# Designing a minibinder against an actinomycete cupin

A site built mostly from loops presents a mixed chemical problem. On this cupin type-2 domain-containing protein from Actinomycetes, prolines, tyrosines and aliphatic side chains lie among charged residues and exposed backbone groups. A binder has to cover the nonpolar patches without leaving buried polar atoms unpaired.

Target sequence: MDAAVTRVVAAADIAPNARRGGDLRVLLSPRTVESTSGFLGVLRLAPGEFVSEHYHPYSEEFLYVVAGSLTVLLDGAPVEVAQGSAVFVPIGVRHRVQNDGSAPAEAVFQLAPLAPEPALGHVDTEPLPDPDAAQPKVSG

Starting design, a helical minibinder of 74 residues: MTERERALAALRRILRILKRGNSSAEGYAELEKLAVERLMEAIDNGDKEMQERFRRLYKRARRAEQRAQRRERQ

The predicted pose of the binder on its target:
Amino acid sequence: MDAAVTRVVAAADIAPNARRGGDLRVLLSPRTVESTSGFLGVLRLAPGEFVSEHYHPYSEEFLYVVAGSLTVLLDGAPVEVAQGSAVFVPIGVRHRVQNDGSAPAEAVFQLAPLAPEPALGHVDTEPLPDPDAAQPKVSG
Amino acid sequence: MTERERALAALRRILRILKRGNSSAEGYAELEKLAVERLMEAIDNGDKEMQERFRRLYKRARRAEQRAQRRERQ
């Protein structure tokens, strides 16, 4: 067995992914460190921000709150995750991550195992926040 | 065939293959895919019981795949 290659990845060097809301960055992944078991990233949410509802059909998710607090809806049921606490999201459980507090929140998240392909890693169950300038329409 | 009938058929097929325990790693990966497809349908239907059943079968198939991969490397 070859010795493991250790790599350090700084969040400042990763462009955020805001497709589902918030400032989400995957730091350790097959792309960045050739991981085979999963990936790990950081999430920052300003007050009132959220990550839109989705689930992972192949992966469990572990999320640890570093700063602030988060409300996590698990299949619609809210749980509060205070600083210093972690939440477990089972495979296939819909979740929505919200900062209902008044201070910025920061969390570390990890998913394992990897989906067979990146496109199979998430299933969205609510409309994605639109990154374009267009405003959401109110149906008449 | 209804979605529930399709789910029950898949559940029985996956259980049968897992109980035999003699598939290749690729064979178990196909069971993982089937279990996930049925899990996604159960989520769409709001069928909590089937969600739990296919979640468990996916995990079992994944463990079986890992064991088969170890055998196939030796």
């Amino acid at each position: 067995m070859d010795a493991a290659v250790t790599r350090v990845v700084a969040a400042a060097d990763i462009a955020p992914n805001a497709r589902r809301g918030g400032d989400l960055r995957v730091l350790l992944s097959p792309r960045t460190v050739e991981s085979t078991s999963g990936f790990l990233g950081v999430l920052r949410l300003a007050p009132g921000e959220f990550v839109s509802e989705h689930y992972h059909p192949y992966s469990e998710e572990f999320l640890y709150v570093v700063a602030g607090s988060l409300t996590v809806l698990l299949d619609g049921a809210p749980v509060e995750v205070a600083q210093g606490s972690a939440v477990f999201v089972p495979i296939g459980v819909r979740h929505r991550v919200q900062n209902d507090g008044s201070a910025p929140a920061e969390a570390v998240f990890q998913l394992a195992p990897l989906a067979p392909e990146p496109a199979l890693g998430h299933v969205d169950t609510e409309p994605l926040p639109d990154p374009d300038a267009a405003q959401p329409k109110v149906s008449g | 065939m209804t979605e529930r009938e399709r789910a029950l058929a898949a559940l029985r097929r996956i259980l049968r293959i897992l109980k035999r325990g003699n598939s290749s790693a690729e064979g178990y990966a196909e069971l993982e895919k089937l279990a996930v497809e049925r899990l996604m349908e159960a989520i769409d239907n709001g069928d909590k019981e089937m969600q739990e059943r296919f979640r468990r079968l996916y995990k079992r198939a994944r463990r079986a795949e890992q064991r088969a991969q170890r055998r196939e490397r030796q």

All structures and outcomes here are computed predictions, and none was tested in an experiment.

The starting design faced the target with helices 2 and 3. Each variant was made from the baseline, the best design up to that point, and compared with it. Substitutions always refer to the binder. Both chains have a Tyr58, and the two touched each other.

## 1. Variant E32W

Glu32, on binder helix 2, had no steady contact with the target. With tryptophan in its place, the design was predicted to bind more tightly. Trp32 packed against target Tyr58 and Pro116, and binder Arg62 gained a hydrogen bond to the backbone of target Leu114. The broad indole ring probably suited these tyrosine and proline rings better than a carboxylate did. E32W entered the baseline.

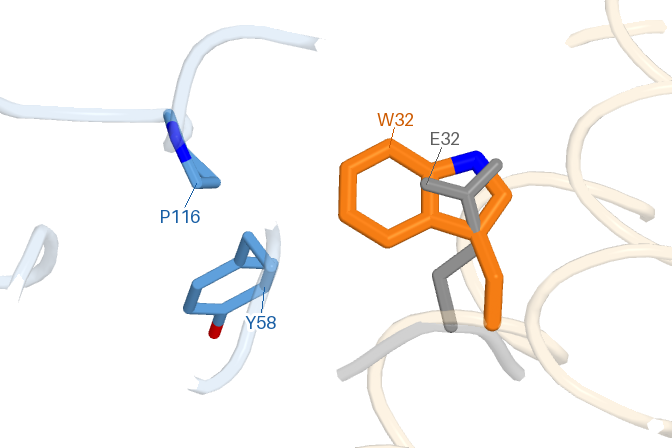
E32W beside target Tyr58 and Pro116, with the old side chain gray, the new one orange and target residues blue. Here and below, any dashes link polar atoms that lie close in one sampled model; a bond that most other predictions lack is treated as absent in the text.

## 2. Variant R55I

On helix 3, binder Arg55 lay against target Ile91 and hydrogen-bonded to its backbone. Changing it to isoleucine gave a design predicted to bind far more weakly, with no reliable placement on the target. Isoleucine is short and branched and has no side-chain hydrogen-bond donor, so nonpolar character alone apparently could not replace what arginine supplied.

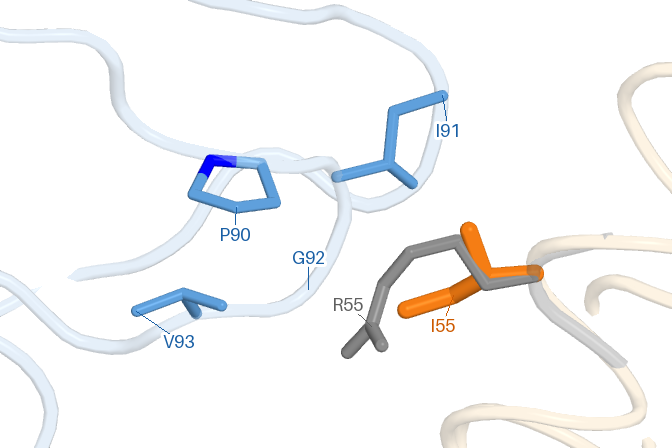
R55I laid onto the baseline pose, with target Pro90, Ile91, Gly92 and Val93.

## 3. Variant R55Y, Y58F, R62Q

These substitutions ran along helix 3. Binder Arg55 had touched target Ile91, binder Tyr58 had touched target Tyr58 and Ile91, and binder Arg62 had touched target Pro113 and Leu114. Each also made a hydrogen bond to the target backbone.

The variant was predicted to bind much more weakly, and its position on the target was uncertain. Disturbing those hydrogen bonds together is a plausible cause, though this variant could not apportion the loss.

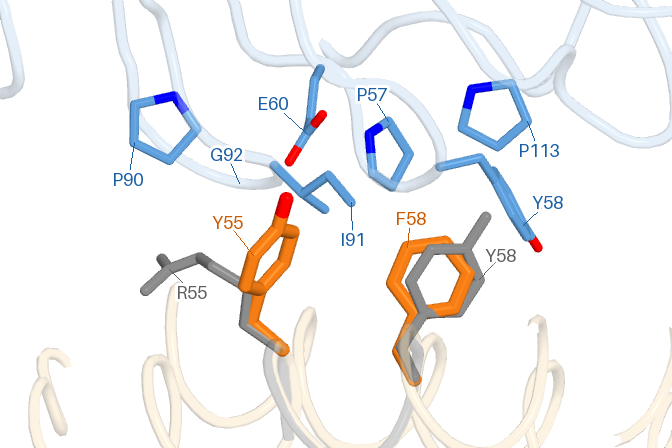
R55Y and Y58F overlaid on the baseline pose, near target Pro57, Tyr58, Glu60, Ile91 and Pro113.

## 4. Variant Q51R

Binder Gln51, on helix 3, made no lasting contact with the target. Arginine here was predicted to make the design bind more tightly. It formed a salt bridge with target Asp75 and a hydrogen bond to the backbone of target Gly92, while binder Lys48 gave up its own bridge to Asp75. Binder Met40 picked up packing against target Tyr55, as did binder Arg55 against target Pro90.

The likely advantage was that a long, positive side chain could serve both an acid and a backbone carbonyl. Q51R joined E32W in the baseline.

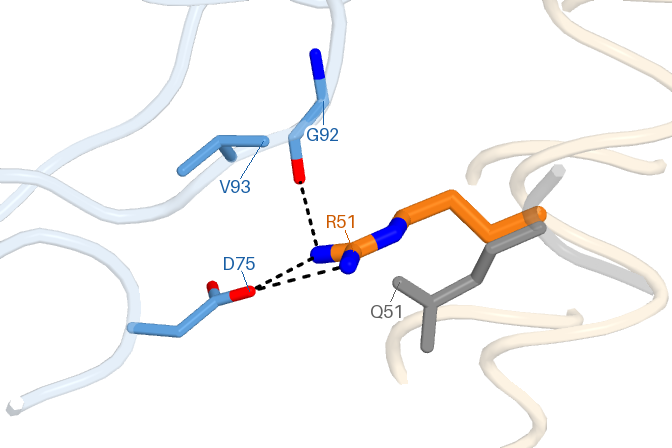
Q51R with target Asp75, Gly92 and Val93.

## 5. Variant K33T

Lys33 sat on binder helix 2 without engaging the target, and was replaced by threonine. Predicted binding stayed about the same. Thr33 found no steady partner either, which probably explains why length and charge mattered little here. The baseline kept Lys33.

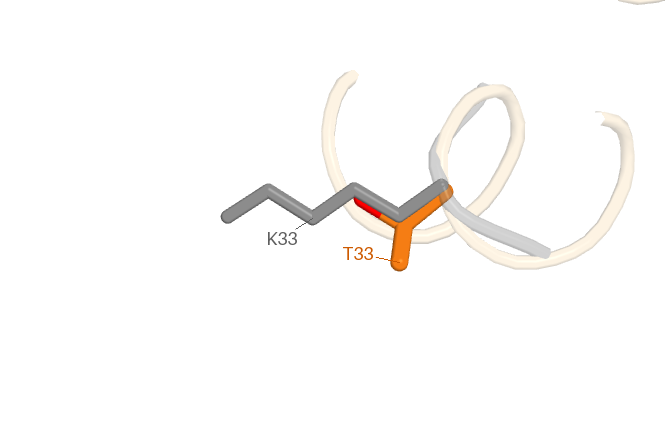
K33T, with no target residue near enough to be drawn.

## 6. Variant M40E, R51D, K59R

In the baseline, binder Met40 rested on target Tyr55 and Pro57, and binder Arg51 engaged target Asp75 and Gly92. Binder Lys59 paired with target Glu60 and leaned on Ile91.

With all three changed, the design was predicted to bind far more weakly and had no dependable pose. Glu40 would bring charge onto a nonpolar patch, and Asp51 might repel target Asp75. Either could be costly, but neither was isolated, and the effect of the charge-preserving K59R remained unknown.

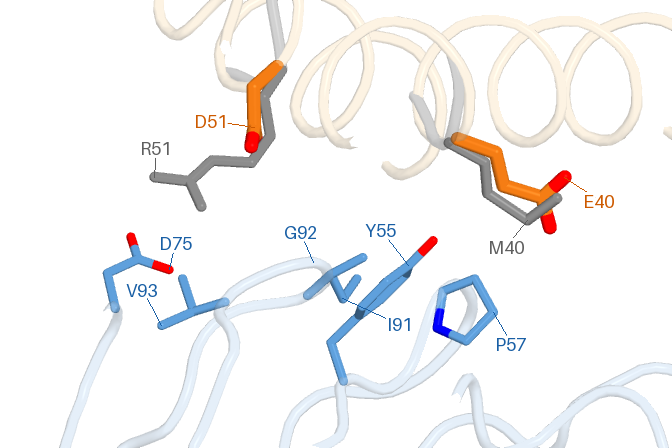
M40E and R51D placed on the baseline pose, near target Tyr55, Pro57, Asp75 and Gly92.

## 7. Variant R62H

Binder Arg62 packed against target Pro113 and hydrogen-bonded to the backbone of Leu114. The histidine variant was predicted to bind much more weakly. His62 still touched Pro113, but the hydrogen bond was gone, as was the contact between binder Met40 and target Tyr55. Histidine was probably too short to deliver a donor to the Leu114 backbone.

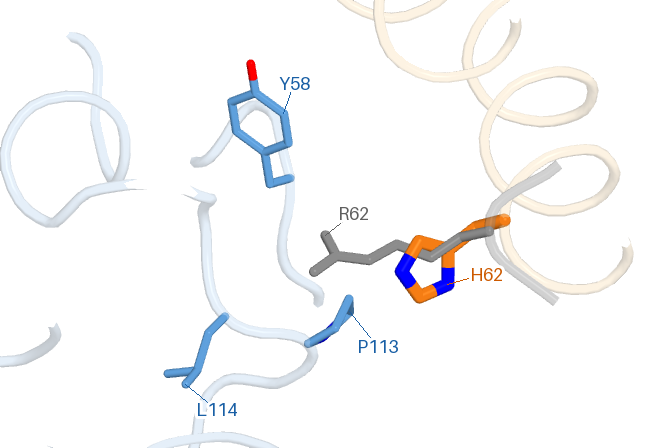
R62H with target Tyr58, Pro113 and Leu114.

## 8. Variant Y58H

Binder Tyr58, on helix 3, lay against target Tyr58 and Ile91 and hydrogen-bonded to the backbone of that target tyrosine. Histidine at this position left the design predicted to bind far more weakly. His58 kept the packing on target Tyr58 but lost both the hydrogen bond and Ile91, and binder Lys59 also parted from Ile91. The smaller ring seemed unable to span the distance that tyrosine covered.

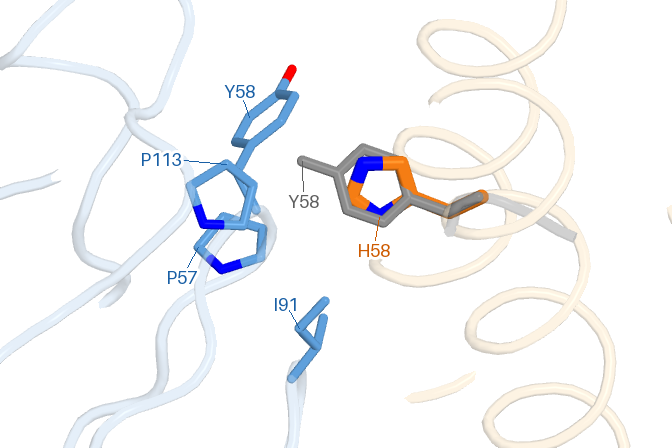
Y58H among target Pro57, Tyr58, Ile91 and Pro113.

## 9. Variant V36A

Binder Val36, on helix 2, packed against target Tyr58. When it was trimmed to alanine, the design was predicted to bind much more weakly. Ala36 still touched the same tyrosine, so the contacts alone did not explain the drop. Removing two methyl groups may have left the space against the ring poorly filled.

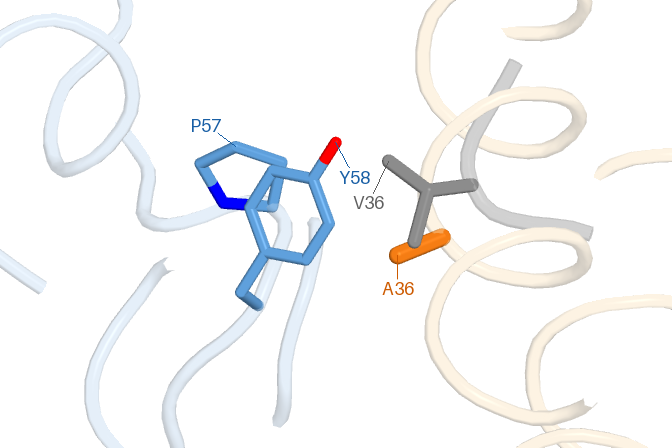
V36A next to target Pro57 and Tyr58.

## 10. Variant Y58F

This substitution removed only the hydroxyl of binder Tyr58, the residue that packed on target Tyr58 and Ile91 and bonded to the former's backbone. The resulting design was predicted to bind far more weakly. Phe58 retained the packing on both residues but made no hydrogen bond. Taken with Y58H, this suggested that the position needed a polar group held at tyrosine's full reach.

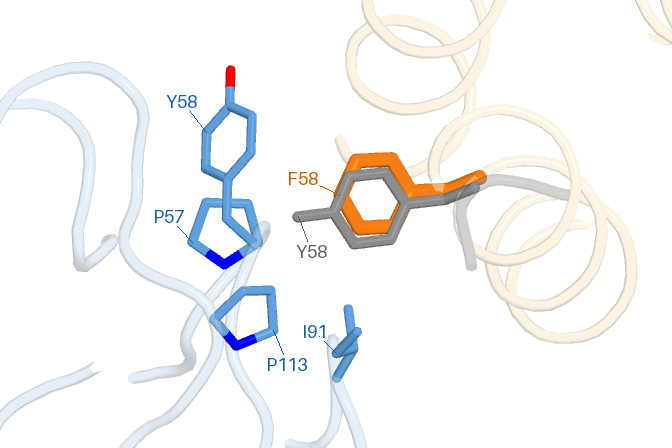
Y58F with target Pro57, Tyr58, Ile91 and Pro113.

## 11. Variant L39F

Leu39, on binder helix 2, touched target Pro57 in the baseline. With phenylalanine there, the binder was predicted to bind much more weakly and could not be placed with confidence. Aromatic rings often stack well on proline, but this one may have been too bulky for the gap or may have disturbed the binder's own helix packing.

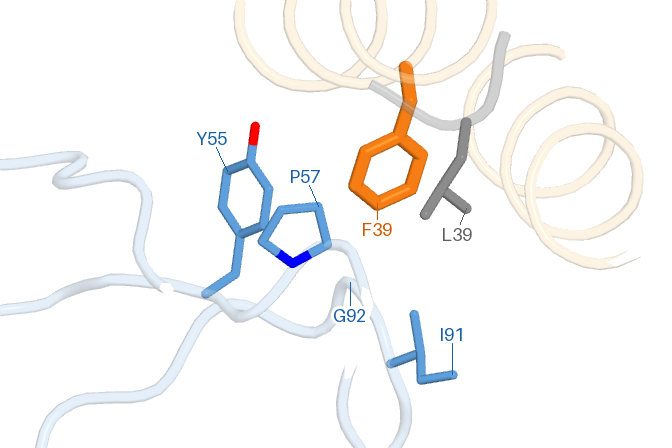
L39F near target Tyr55, Pro57, Ile91 and Gly92.

## 12. Variant R55K, Y58R, R62K

Binder Arg55, Tyr58 and Arg62 hydrogen-bonded to the backbone of target Ile91, Tyr58 and Leu114, respectively, and also packed along those loops. Here both arginines became lysine and the tyrosine became arginine.

The combination was predicted to bind far more weakly, and no trustworthy pose emerged. All the new side chains could donate hydrogen bonds, so donors and positive charge were apparently not enough without the appropriate shape. The individual contributions could not be separated.

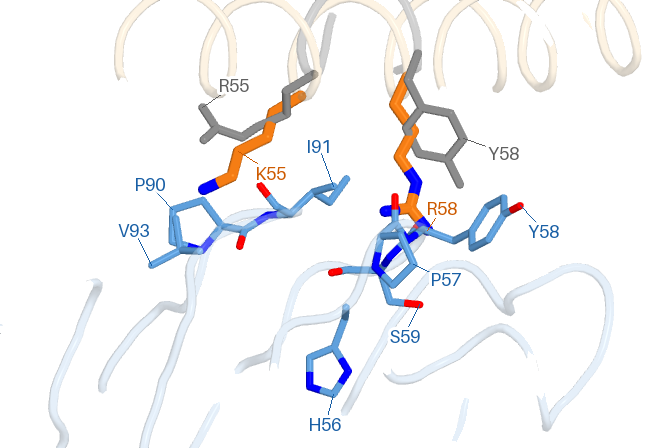
R55K and Y58R superimposed on the baseline pose, near target Pro57, Tyr58, Pro90 and Ile91.

## 13. Variant V36M

Methionine, longer and more flexible, replaced the binder valine that lay against target Tyr58. This design was predicted to bind much more weakly, and its docking was uncertain. Since alanine had also fared poorly, the space seemed to call for a particular size, which methionine probably exceeded.

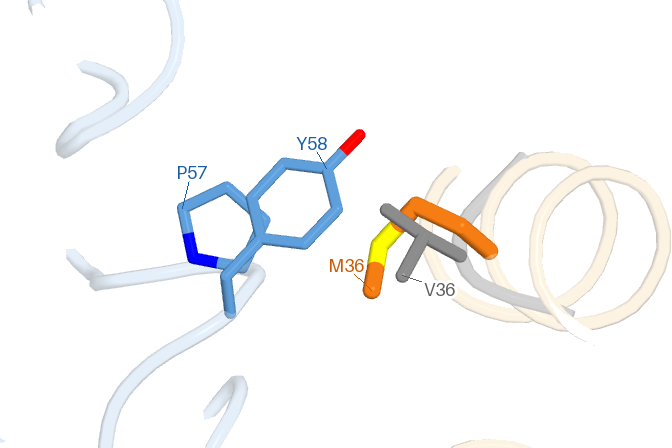
V36M beside target Pro57 and Tyr58.

## 14. Variant V36I

Isoleucine kept the branching of binder Val36, which touched target Tyr58, and added one carbon. The variant was predicted to bind far more weakly. Ile36 packed on target Pro57 as well as Tyr58, but contacts disappeared elsewhere: binder Trp32 left target Pro116, binder Met40 left target Tyr55, and binder Arg62 lost its hydrogen bond to target Leu114. The extra bulk may have acted as a wedge, gaining a local contact while shifting the rest of the interface.

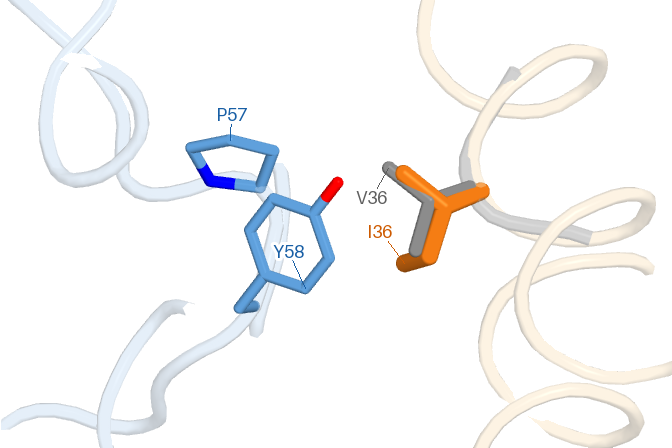
V36I against target Pro57 and Tyr58.

## 15. Variant V36L

Leucine, which branches one carbon farther from the backbone, took the place of binder Val36 against target Tyr58. It too was predicted to make the design bind much more weakly, and the binder's placement was unreliable. With alanine apparently too small and methionine, isoleucine and leucine too large, a close fit to valine was the simplest reading.

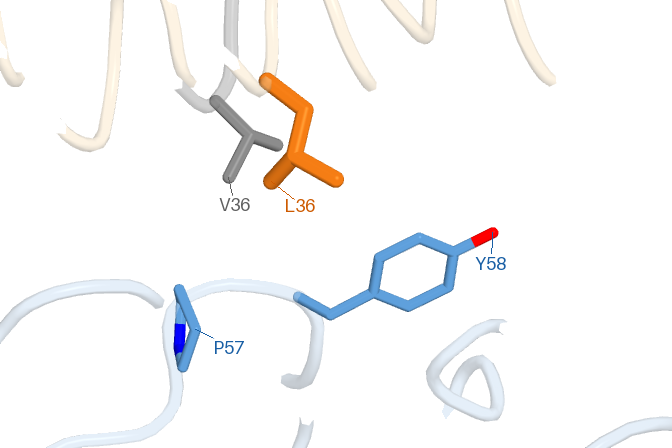
V36L alongside target Pro57 and Tyr58.

## 16. Variant R51A

Binder Arg51 held a salt bridge to target Asp75 and a hydrogen bond to the Gly92 backbone. Cut back to alanine, it gave a design predicted to bind far more weakly. Ala51 made no steady target contact, and binder Arg55 no longer packed on target Pro90. This mirrored Q51R and supported the inference that Arg51 both anchored this end of the interface and helped position Arg55.

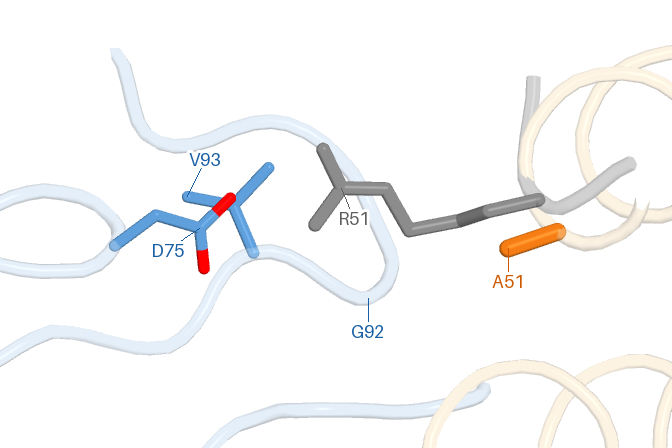
R51A with target Asp75, Gly92 and Val93.

## 17. Variant K33T, I43V, N45A

All three substitutions lay on binder helix 2. Ile43 packed against target Tyr55 and Gly92, whereas Lys33 and Asn45 had no steady target partners.

Together they gave a design predicted to bind more tightly. Val43 kept the contacts of isoleucine, and Thr33 and Ala45 stayed clear of the target. Binder Lys48 now packed on target Asp75, and binder Arg51 on target Gly92. The smaller valine may have allowed a closer approach, and alanine may have stabilized the helix. K33T had been neutral alone, but neither I43V nor N45A was isolated, so the gain belongs to the set. All three were carried forward.

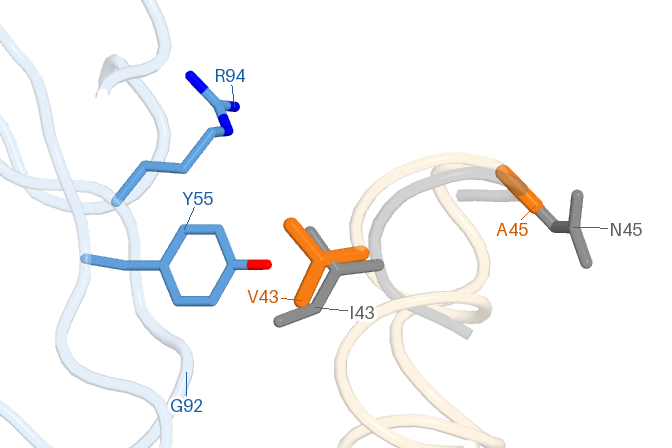
I43V and N45A with target Tyr55, Gly92 and Arg94.

## The final design

Variant 17 was the best overall, carrying E32W, K33T, I43V, N45A and Q51R. It was predicted to bind far more tightly than the starting design, with a confidently modelled interface.

Final sequence: MTERERALAALRRILRILKRGNSSAEGYAELWTLAVERLMEAVDAGDKEMRERFRRLYKRARRAEQRAQRRERQ

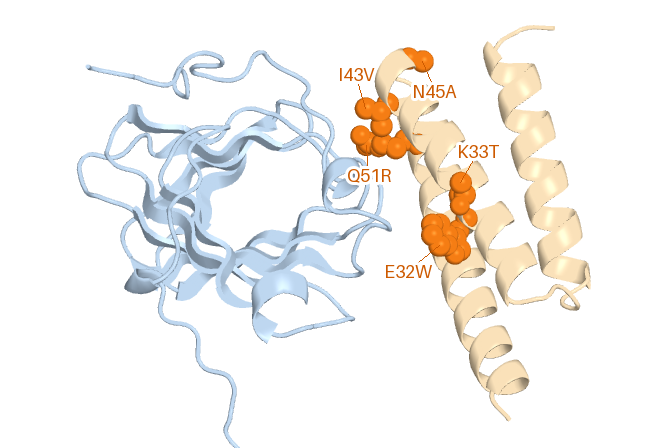
The whole final complex, with the target pale blue, the binder pale orange and side chains that differ from the start as orange spheres.

## What this target wants from a binder

On binder helix 2, the predictions favored closely fitted nonpolar side chains. Trp32 covered target Tyr58 and Pro116, Val36 and Met40 lay along target Tyr55, Pro57 and Tyr58, and Val43 met target Tyr55 and Gly92. Position 36 preferred valine to every alternative tried, and position 39 preferred leucine to phenylalanine. Position 33, away from the target, accepted lysine or threonine.

On helix 3, they favored long side chains that combined packing with polar bonds. Arg51 paired with target Asp75, while Arg55, Tyr58 and Arg62 reached the backbone of target Ile91, Tyr58 and Leu114. Binder Lys59 kept a salt bridge to target Glu60, though its importance was never examined alone.

The predictions argued against resizing Val36, adding bulk at position 39, removing the hydroxyl of binder Tyr58, or shortening the arginines at 51, 55 and 62. Acids at binder positions 40 and 51 also looked unfavorable, with the caveat that they appeared only in combination.